# Side-chain swaps in a minibinder against a Pedobacter CARDB domain-containing protein

A loop valine, flanked by other nonpolar side chains, lay at the heart of the site on the target, a CARDB domain-containing protein from Pedobacter. All structures and binding effects described here came from computation rather than experiment.

Target sequence: MMKKILMITTLLISGLYSANAQKGKKTDVVVNPNVPAARALPDLTFDLVPVIVTGGSGVEKVPGTKRDIKMGINFIVKNIGMVNAKPSMVYAEYSFMGTQRVGNEIRETMIHRQSEQVTIPAVAMGKDELVKQVFIFRNTPENAYGKEIKLRLVIVATGVGSQNELSKANNSSAEITMNMIP

Starting 94-residue binder: KGKSGLSQDENDRALLRLNRALREIMATYSDPEEARRAIIELGQEYVRDTGADVEGVAIVVRQFLQNIEARAARRRRAAAAARRRSSRSRRRRR

In silico complex, binder last:
């Protein structure tokens, strides 16, 4: 008797959430009715290792610019959270050992550069999305050319283009080692 | 695509799985000849076992072979420079 009443109530709540999802984008708002509200958050992370699909060394010069470069990268974003994620933003970041003026001296230091941010589509709860993007880096430092670089993708954790997540500690991809030879 | 039975999405995802596997080979083998052999063999087996697009697999495999060669070349240059520094030091001490 009580199990049938609880089952009917659960089915009714699920039906309301399904109807709401049909009203919007199918991947947008799916809320598990048994999840406490404080834990009803998405959790975006990368899966597998991103593939650089740009030919040659994996990086090309942006035509008509002196030092802008681009990389075509395919990657997977997975939502391991409790509800559907909204669209979000991602950037690529690379690092290399370069030089920096410190007072009157030139010293070796790890230099980091970020691409312009690009979009990630909405990712349904428990699903992943294969994303294909082109990452543009403006004004590439001259001392980066010819160097081995370490590249990673980063889902925007704060500010514009971010959303609340169960965890933001997992928002970076595996690192890719490549050579900066556009 | 074509005869493979893989959709474009499945093929693209297969390349990300391959990339992860080849990255693990790079961490496993320190000898460049063994690493090259393992990478090429895995790429060939991967096409056979999964039906992934040959051209896509070739792109991924070539990136790893390129990285192996670039590292070997850097090691050769570093060794040559070290020999030149040692030779200059001995000559100056006359």
């Amino acid at each position: 008797m009580m199990k049938k009443i609880l089952m009917i109530t659960t089915l009714l709540i699920s039906g309301l959430y399904s109807a709401n999802a049909q009203k919007g984008k199918k991947t947008d708002v799916v809320v598990n009715p048994n999840v406490p509200a404080a834990r009803a958050l998405p959790d975006l992370t990368f899966d597998l290792v991103p593939v650089i699909v740009t030919g040659g060394s994996g990086v090309e010069k942006v035509p008509g610019t002196k030092r802008d470069i681009k990389m075509g990268i395919n990657f997977i974003v997975k939502n391991i959270g409790m509800v559907n994620a909204k669209p979000s933003m991602v950037y690529a970041e690379y690092s290399f050992m370069g030089t920096q003026r410190v007072g009157n001296e030139i010293r070796e230091t790890m230099i980091h550069r970020q691409s312009e941010q690009v979009t990630i589509p909405a990712v349904a709860m428990g699903k992943d999305e294969l994303v294909k993007q082109v990452f543009i880096f403006r004004n590439t430092p001259e001392n980066a050319y010819g160097k081995e670089i370490k590249l990673r993708l980063v889902i925007v954790a704060t500010g514009v283009g971010s959303q609340n997540e169960l965890s933001k500690a997992n928002n970076s991809s595996a690192e890719i080692t490549m050579n900066m030879i556009p | 695509k074509g005869k493979s039975g893989l959709s474009q999405d499945e093929n693209d995802r297969a390349l990300l799985r391959l990339n992860r596997a080849l990255r693990e080979i790079m961490a496993t083998y320190s000898d460049p000849e063994e690493a090259r052999r393992a990478i090429i063999e895995l790429g060939q087996e991967y096409v056979r076992d999964t039906g992934a697009d040959v051209e896509g697999v070739a792109i991924v495999v070539r990136q790893f072979l390129q990285n192996i060669e670039a590292r070997a070349a850097r090691r050769r240059r570093a060794a040559a420079a070290a020999r030149r520094r040692s030779s200059r030091s001995r000559r100056r001490r006359r």

Binder helix 1 lay against that valine, Val51, and the target's Leu48, Val49 and Ile76, and formed salt bridges to target Asp128 and Lys132. Helix 3 hydrogen-bonded to the target backbone and paired arginines with target Glu148. Each mutant was made from and compared with the reference, the best design up to that point.

(1) In silico, p.Leu16Phe sharply lowered affinity for the target. Binder Leu16 in helix 1 had nestled among target Leu48, Val49, Val51, Asn74, Phe75 and Ile76. Phenylalanine gained Pro50 and Leu130 but lost Val49, and the binder shifted, separating its Arg17 from target Leu48 and its Arg20 from Val49. The ring was probably too bulky.

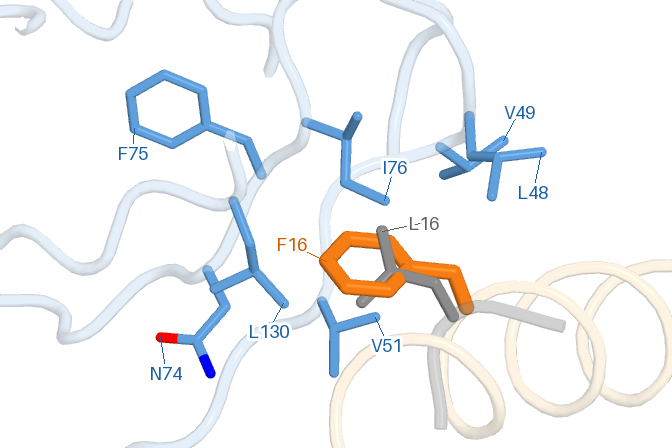
Swap p.Leu16Phe, with the old side chain gray, the new one orange and target residues, including Val49, Val51 and Ile76, blue. Throughout, dashed lines are the polar contacts of just the one model drawn; the text counts only contacts that most of the models share.

(2) When p.Leu15Phe was introduced, predicted binding weakened. Binder Leu15 in helix 1 had only grazed target Val51, whereas phenylalanine pressed against it. The binder moved, and its Arg13 lost target Ile76 while its Leu16 and Asn19 lost Val49, suggesting that the added contact disturbed the seating of the helix.

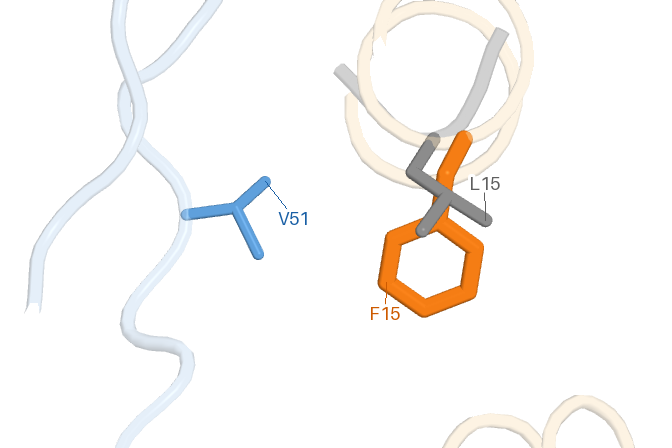
Swap p.Leu15Phe with target Val51.

(3) The short verdict on p.Asn19Phe was much worse predicted binding. Binder Asn19 in helix 1 had rested against target Val49 and Val51 and hydrogen-bonded to the Pro50 backbone. The mutant could not be placed reliably, plausibly because phenylalanine added bulk and could not form that bond.

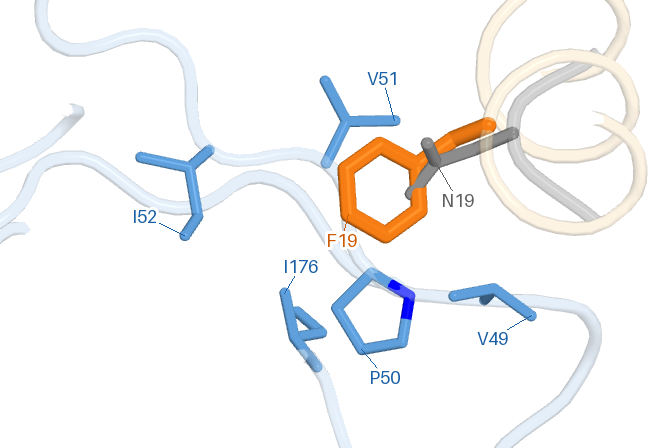
Swap p.Asn19Phe with target Val49, Pro50, Val51, Ile52 and Ile176.

(4) For p.Asn19Val, the computed call was greatly weakened binding relative to the reference. Valine preserved packing with target Val49 and Val51, but the Pro50 hydrogen bond disappeared and the binder shifted. That a small nonpolar residue also fared badly pointed to the hydrogen bond as asparagine's main contribution.

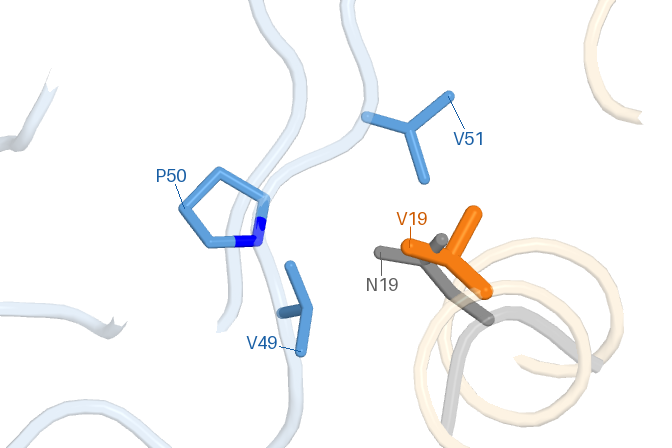
Swap p.Asn19Val with target Val49, Pro50 and Val51.

(5) In silico, p.Asp9Arg lowered affinity steeply. Binder Asp9 in helix 1 had merely brushed target Leu130, yet the mutant had no dependable placement. That contact did not explain the loss, although reversing a charge one turn from binder Arg13 may have been unfavorable.

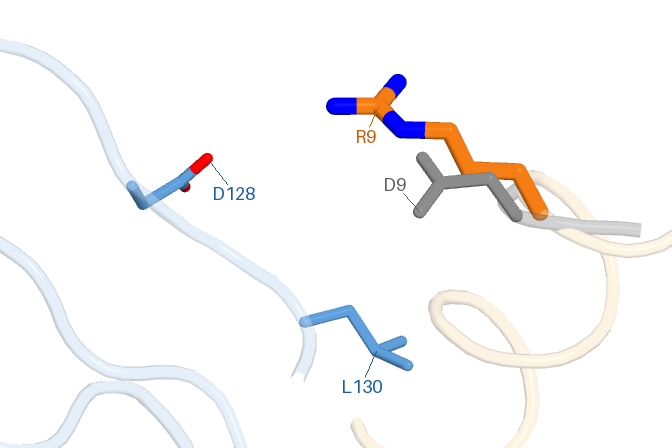
Swap p.Asp9Arg with target Asp128 and Leu130.

(6) With p.Gln63Arg introduced, modelled binding improved. Binder Gln63 in helix 3 had hydrogen-bonded to the backbone of target Ile52. Arginine kept that bond and also reached the backbones of Thr54 and Ser57. Its length and donor-rich tip probably suited this glycine-rich loop, where small side chains leave carbonyls accessible. This mutant became the reference.

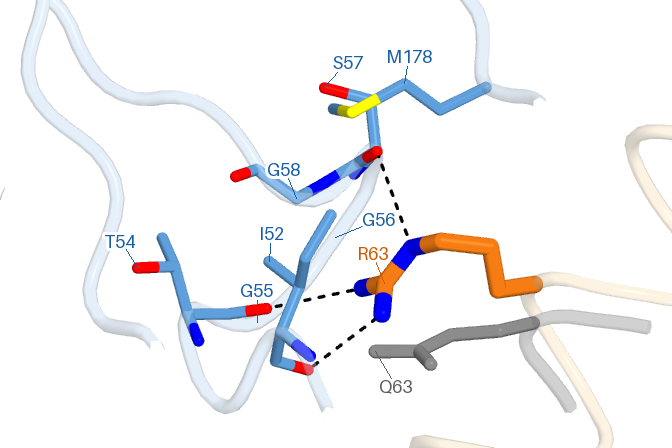
Swap p.Gln63Arg with target residues including Ile52, Thr54 and Ser57.

(7) In short, p.Leu15Val left predicted binding about the same. Like leucine, valine scarcely touched target Val51. Nearby contacts were traded: among other changes, binder Leu16 gained target Pro50 and lost Val49 and Asn74. Position 15 apparently accepted a smaller residue more readily than a larger one, but the swap was not kept.

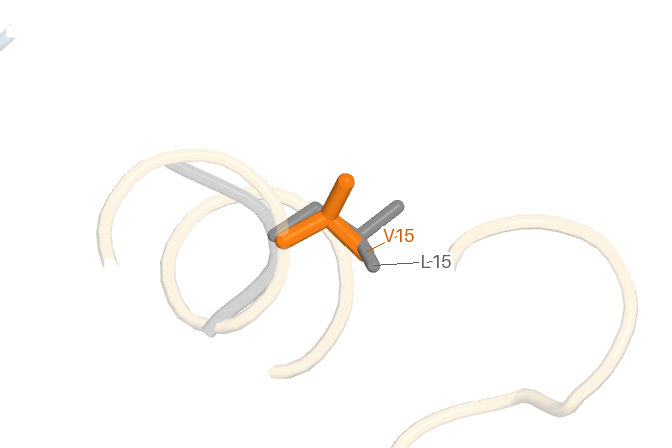
Swap p.Leu15Val, with no target residue near enough to be drawn.

(8) The computed call on p.Leu16Arg was far weaker binding than the reference. No convincing bound arrangement emerged. Arginine would have put a long, charged side chain into the largely nonpolar patch around target Val51 and Ile76, probably with little to repay the cost of shedding water.

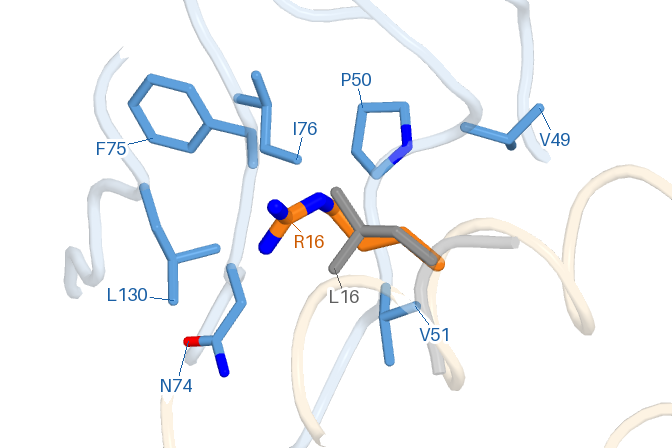
Swap p.Leu16Arg with target residues including Val51, Phe75 and Ile76.

(9) In silico, p.Asn67Asp greatly reduced affinity. Binder Asn67 in helix 3 had hydrogen-bonded to the backbone of target Thr177. Aspartate lost that bond and brought a negative charge near target Glu148. As the two side chains are nearly the same shape, repulsion and the missing amide donor were the likely causes.

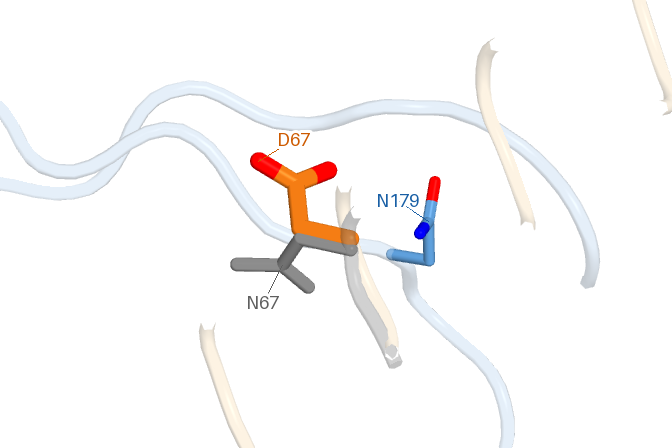
Swap p.Asn67Asp with target Asn179.

(10) When p.Arg13Tyr was introduced, binding was predicted to weaken. Binder Arg13 in helix 1 had lain against target Ile76 and formed a salt bridge with Asp128. Tyrosine contacted Ile76 and Leu130 but gave up the bridge, while binder Leu16 gained target Leu130 and lost Leu48, Val49 and Asn74. The new packing apparently could not replace the charge pair.

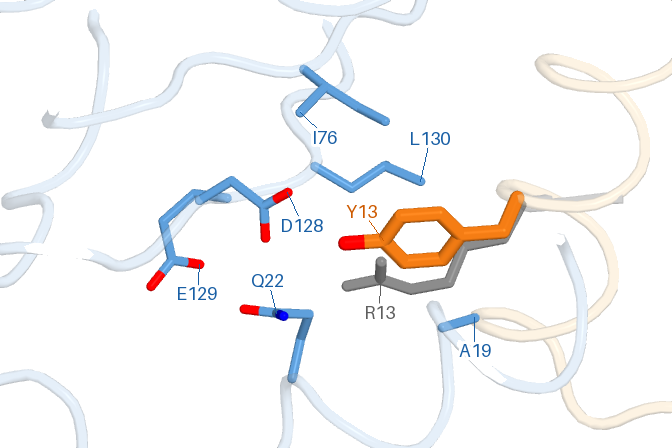
Swap p.Arg13Tyr with target residues including Ile76, Asp128 and Leu130.

(11) The short verdict on p.Val60Phe was worse predicted binding. Binder Val60 in helix 3 had made glancing contact with target Val51, and phenylalanine packed against it. The binder shifted, and helix 1 gained some contacts but lost those from Arg13 to target Ile76 and from Leu16 to Leu48 and Val49. As at position 15, a ring beside Val51 seemed to displace the binder.

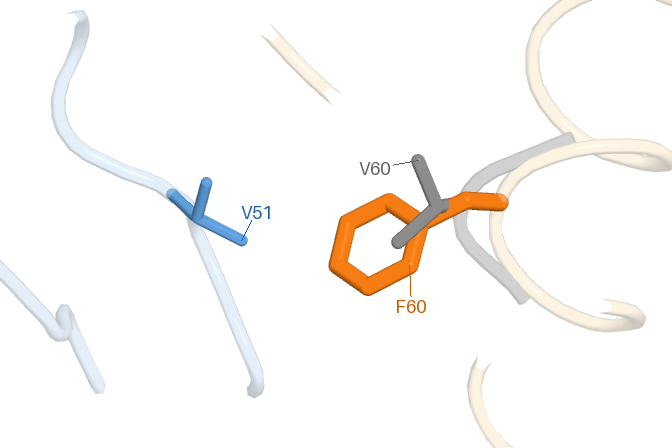
Swap p.Val60Phe with target Val51.

(12) For p.Leu16Glu, the modelled call was severely weakened binding relative to the reference. Leucine's packing around target Val51 and Ile76 gave way to an uncertain placement. Both signs of charge had now fared badly here, consistent with a need for a nonpolar residue.

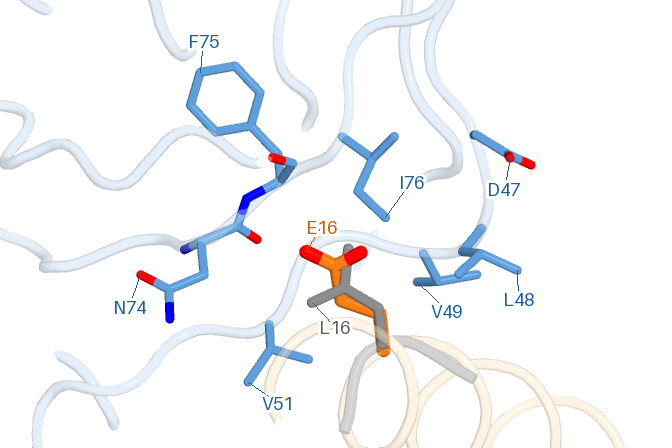
Swap p.Leu16Glu with target residues including Asp47, Val51 and Ile76.

(13) In silico, p.Arg74Leu lowered affinity by a wide margin. Binder Arg74 in helix 3 had formed a salt bridge with target Glu148, whereas leucine found no lasting contact. The binder moved, and its Arg63 lost the bond to target Ser57. The long, charged side chain probably helped hold this end of the helix in place.

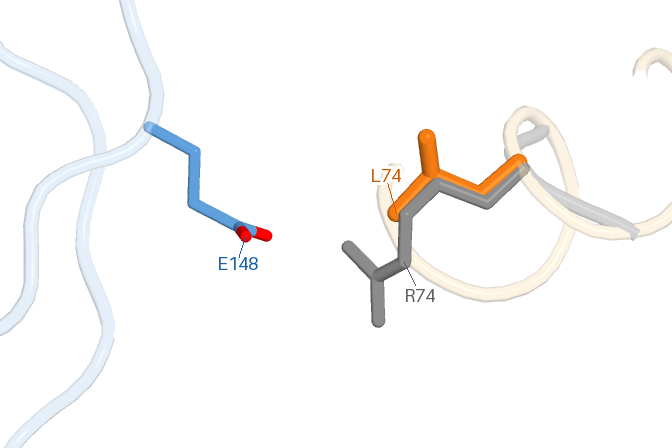
Swap p.Arg74Leu with target Glu148.

(14) With p.Arg13Glu introduced, predicted binding fell sharply. The mutant could not be positioned with confidence. Glutamate would have replaced the salt bridge to target Asp128 with repulsion, which may explain why it cost more than uncharged tyrosine.

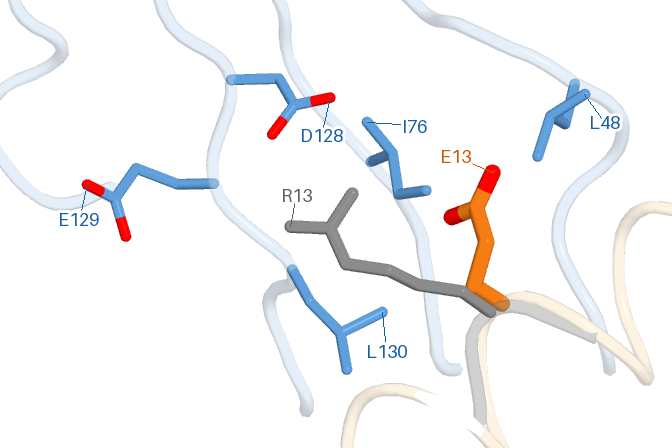
Swap p.Arg13Glu with target residues including Ile76, Asp128 and Glu129.

(15) In brief, p.Leu16Val gave much worse predicted binding. No reliable complex was obtained, although valine is also nonpolar. It was probably too short to span the patch from target Leu48 to Ile76 as leucine had, and its branching near the backbone is less suited to a helix.

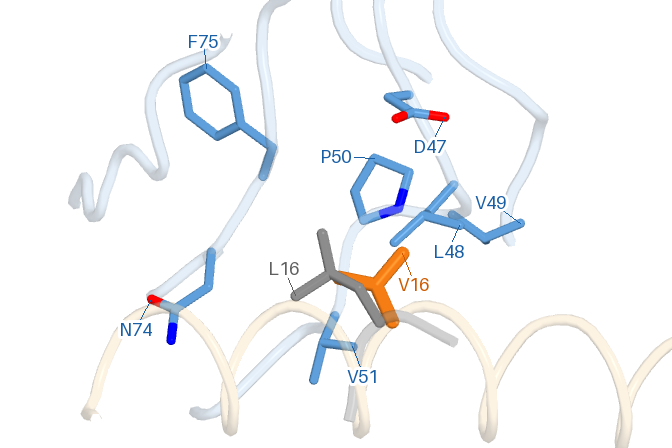
Swap p.Leu16Val with target residues including Leu48, Val51 and Phe75.

(16) For p.Leu16Phe, now tested alongside Arg63, the computed call was far weaker binding than the reference. This time no trustworthy placement emerged. The added hydrogen bonds from helix 3 apparently could not offset a poor fit in the target's nonpolar patch.

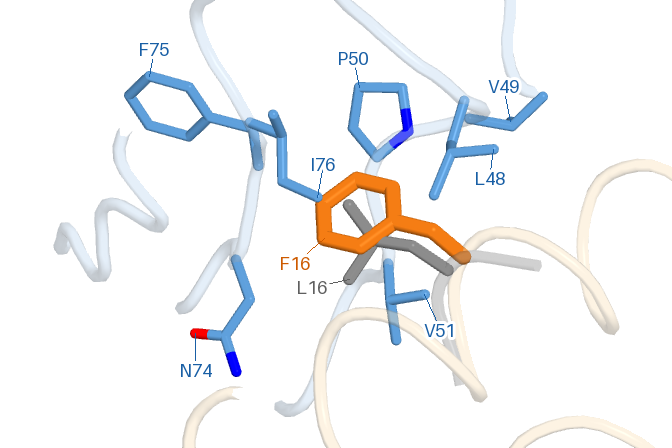
Swap p.Leu16Phe with target residues including Leu48, Val51 and Ile76.

(17) In silico, p.Ala35Arg raised affinity. Neither alanine nor arginine at this position in binder helix 2 made a persistent contact with the target. The only change noted elsewhere brought binder Arg71 near the like-charged target Lys150, so the contacts did not explain the gain. The swap was kept.

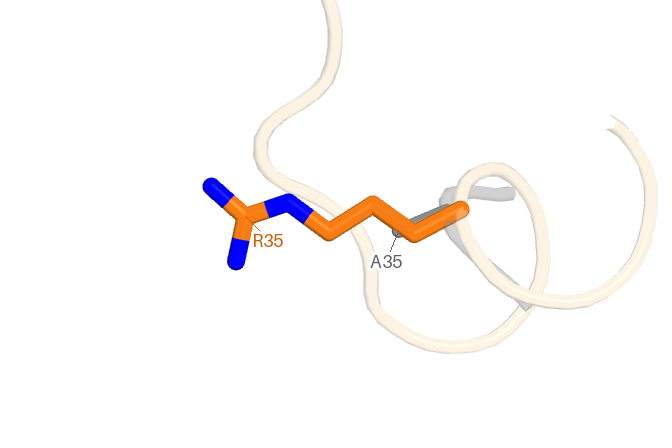
Swap p.Ala35Arg, with no target residue near enough to be drawn.

The best design overall was p.Ala35Arg + p.Gln63Arg. It was predicted to bind far better than the starting binder, and its interface was modelled with confidence.

Final sequence: KGKSGLSQDENDRALLRLNRALREIMATYSDPEERRRAIIELGQEYVRDTGADVEGVAIVVRRFLQNIEARAARRRRAAAAARRRSSRSRRRRR

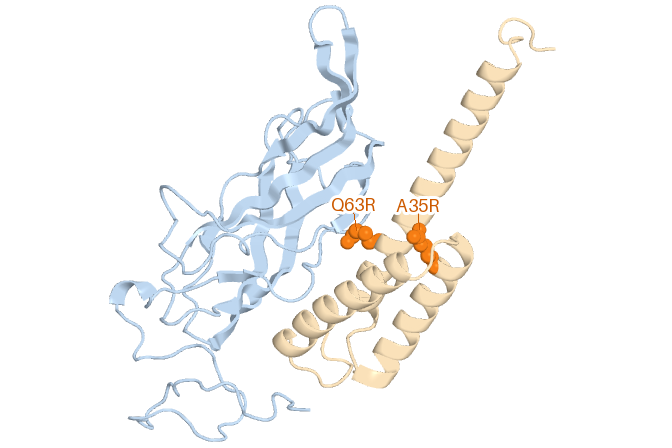
The final complex, with the target pale blue, the binder pale orange and the changed side chains, Arg35 and Arg63, as orange spheres.

On binder helix 1, the predictions favored leucine at position 16, where it fitted the patch around target Val51 and Ile76 and where larger, smaller and charged replacements all fared badly. They also favored asparagine at 19 to bond with the target's Pro50 backbone, and arginine at 13 to pair with target Asp128. On helix 3, they favored hydrogen-bond donors: arginine at 63 for the target loop from Ile52 to Ser57, asparagine at 67 for the Thr177 backbone, and arginine at 74 beside Glu148. In the final model, Arg74 lay against Glu148 and hydrogen-bonded to target Gly146 and Asn179.

Binder Asp9 and Arg35 were also preferred, for reasons the contacts left open. The predictions disfavored phenylalanine at binder positions 15 and 60 on the edge of the nonpolar patch, acidic side chains near target Asp128 or Glu148, and nonpolar replacements for residues that made hydrogen bonds or salt bridges.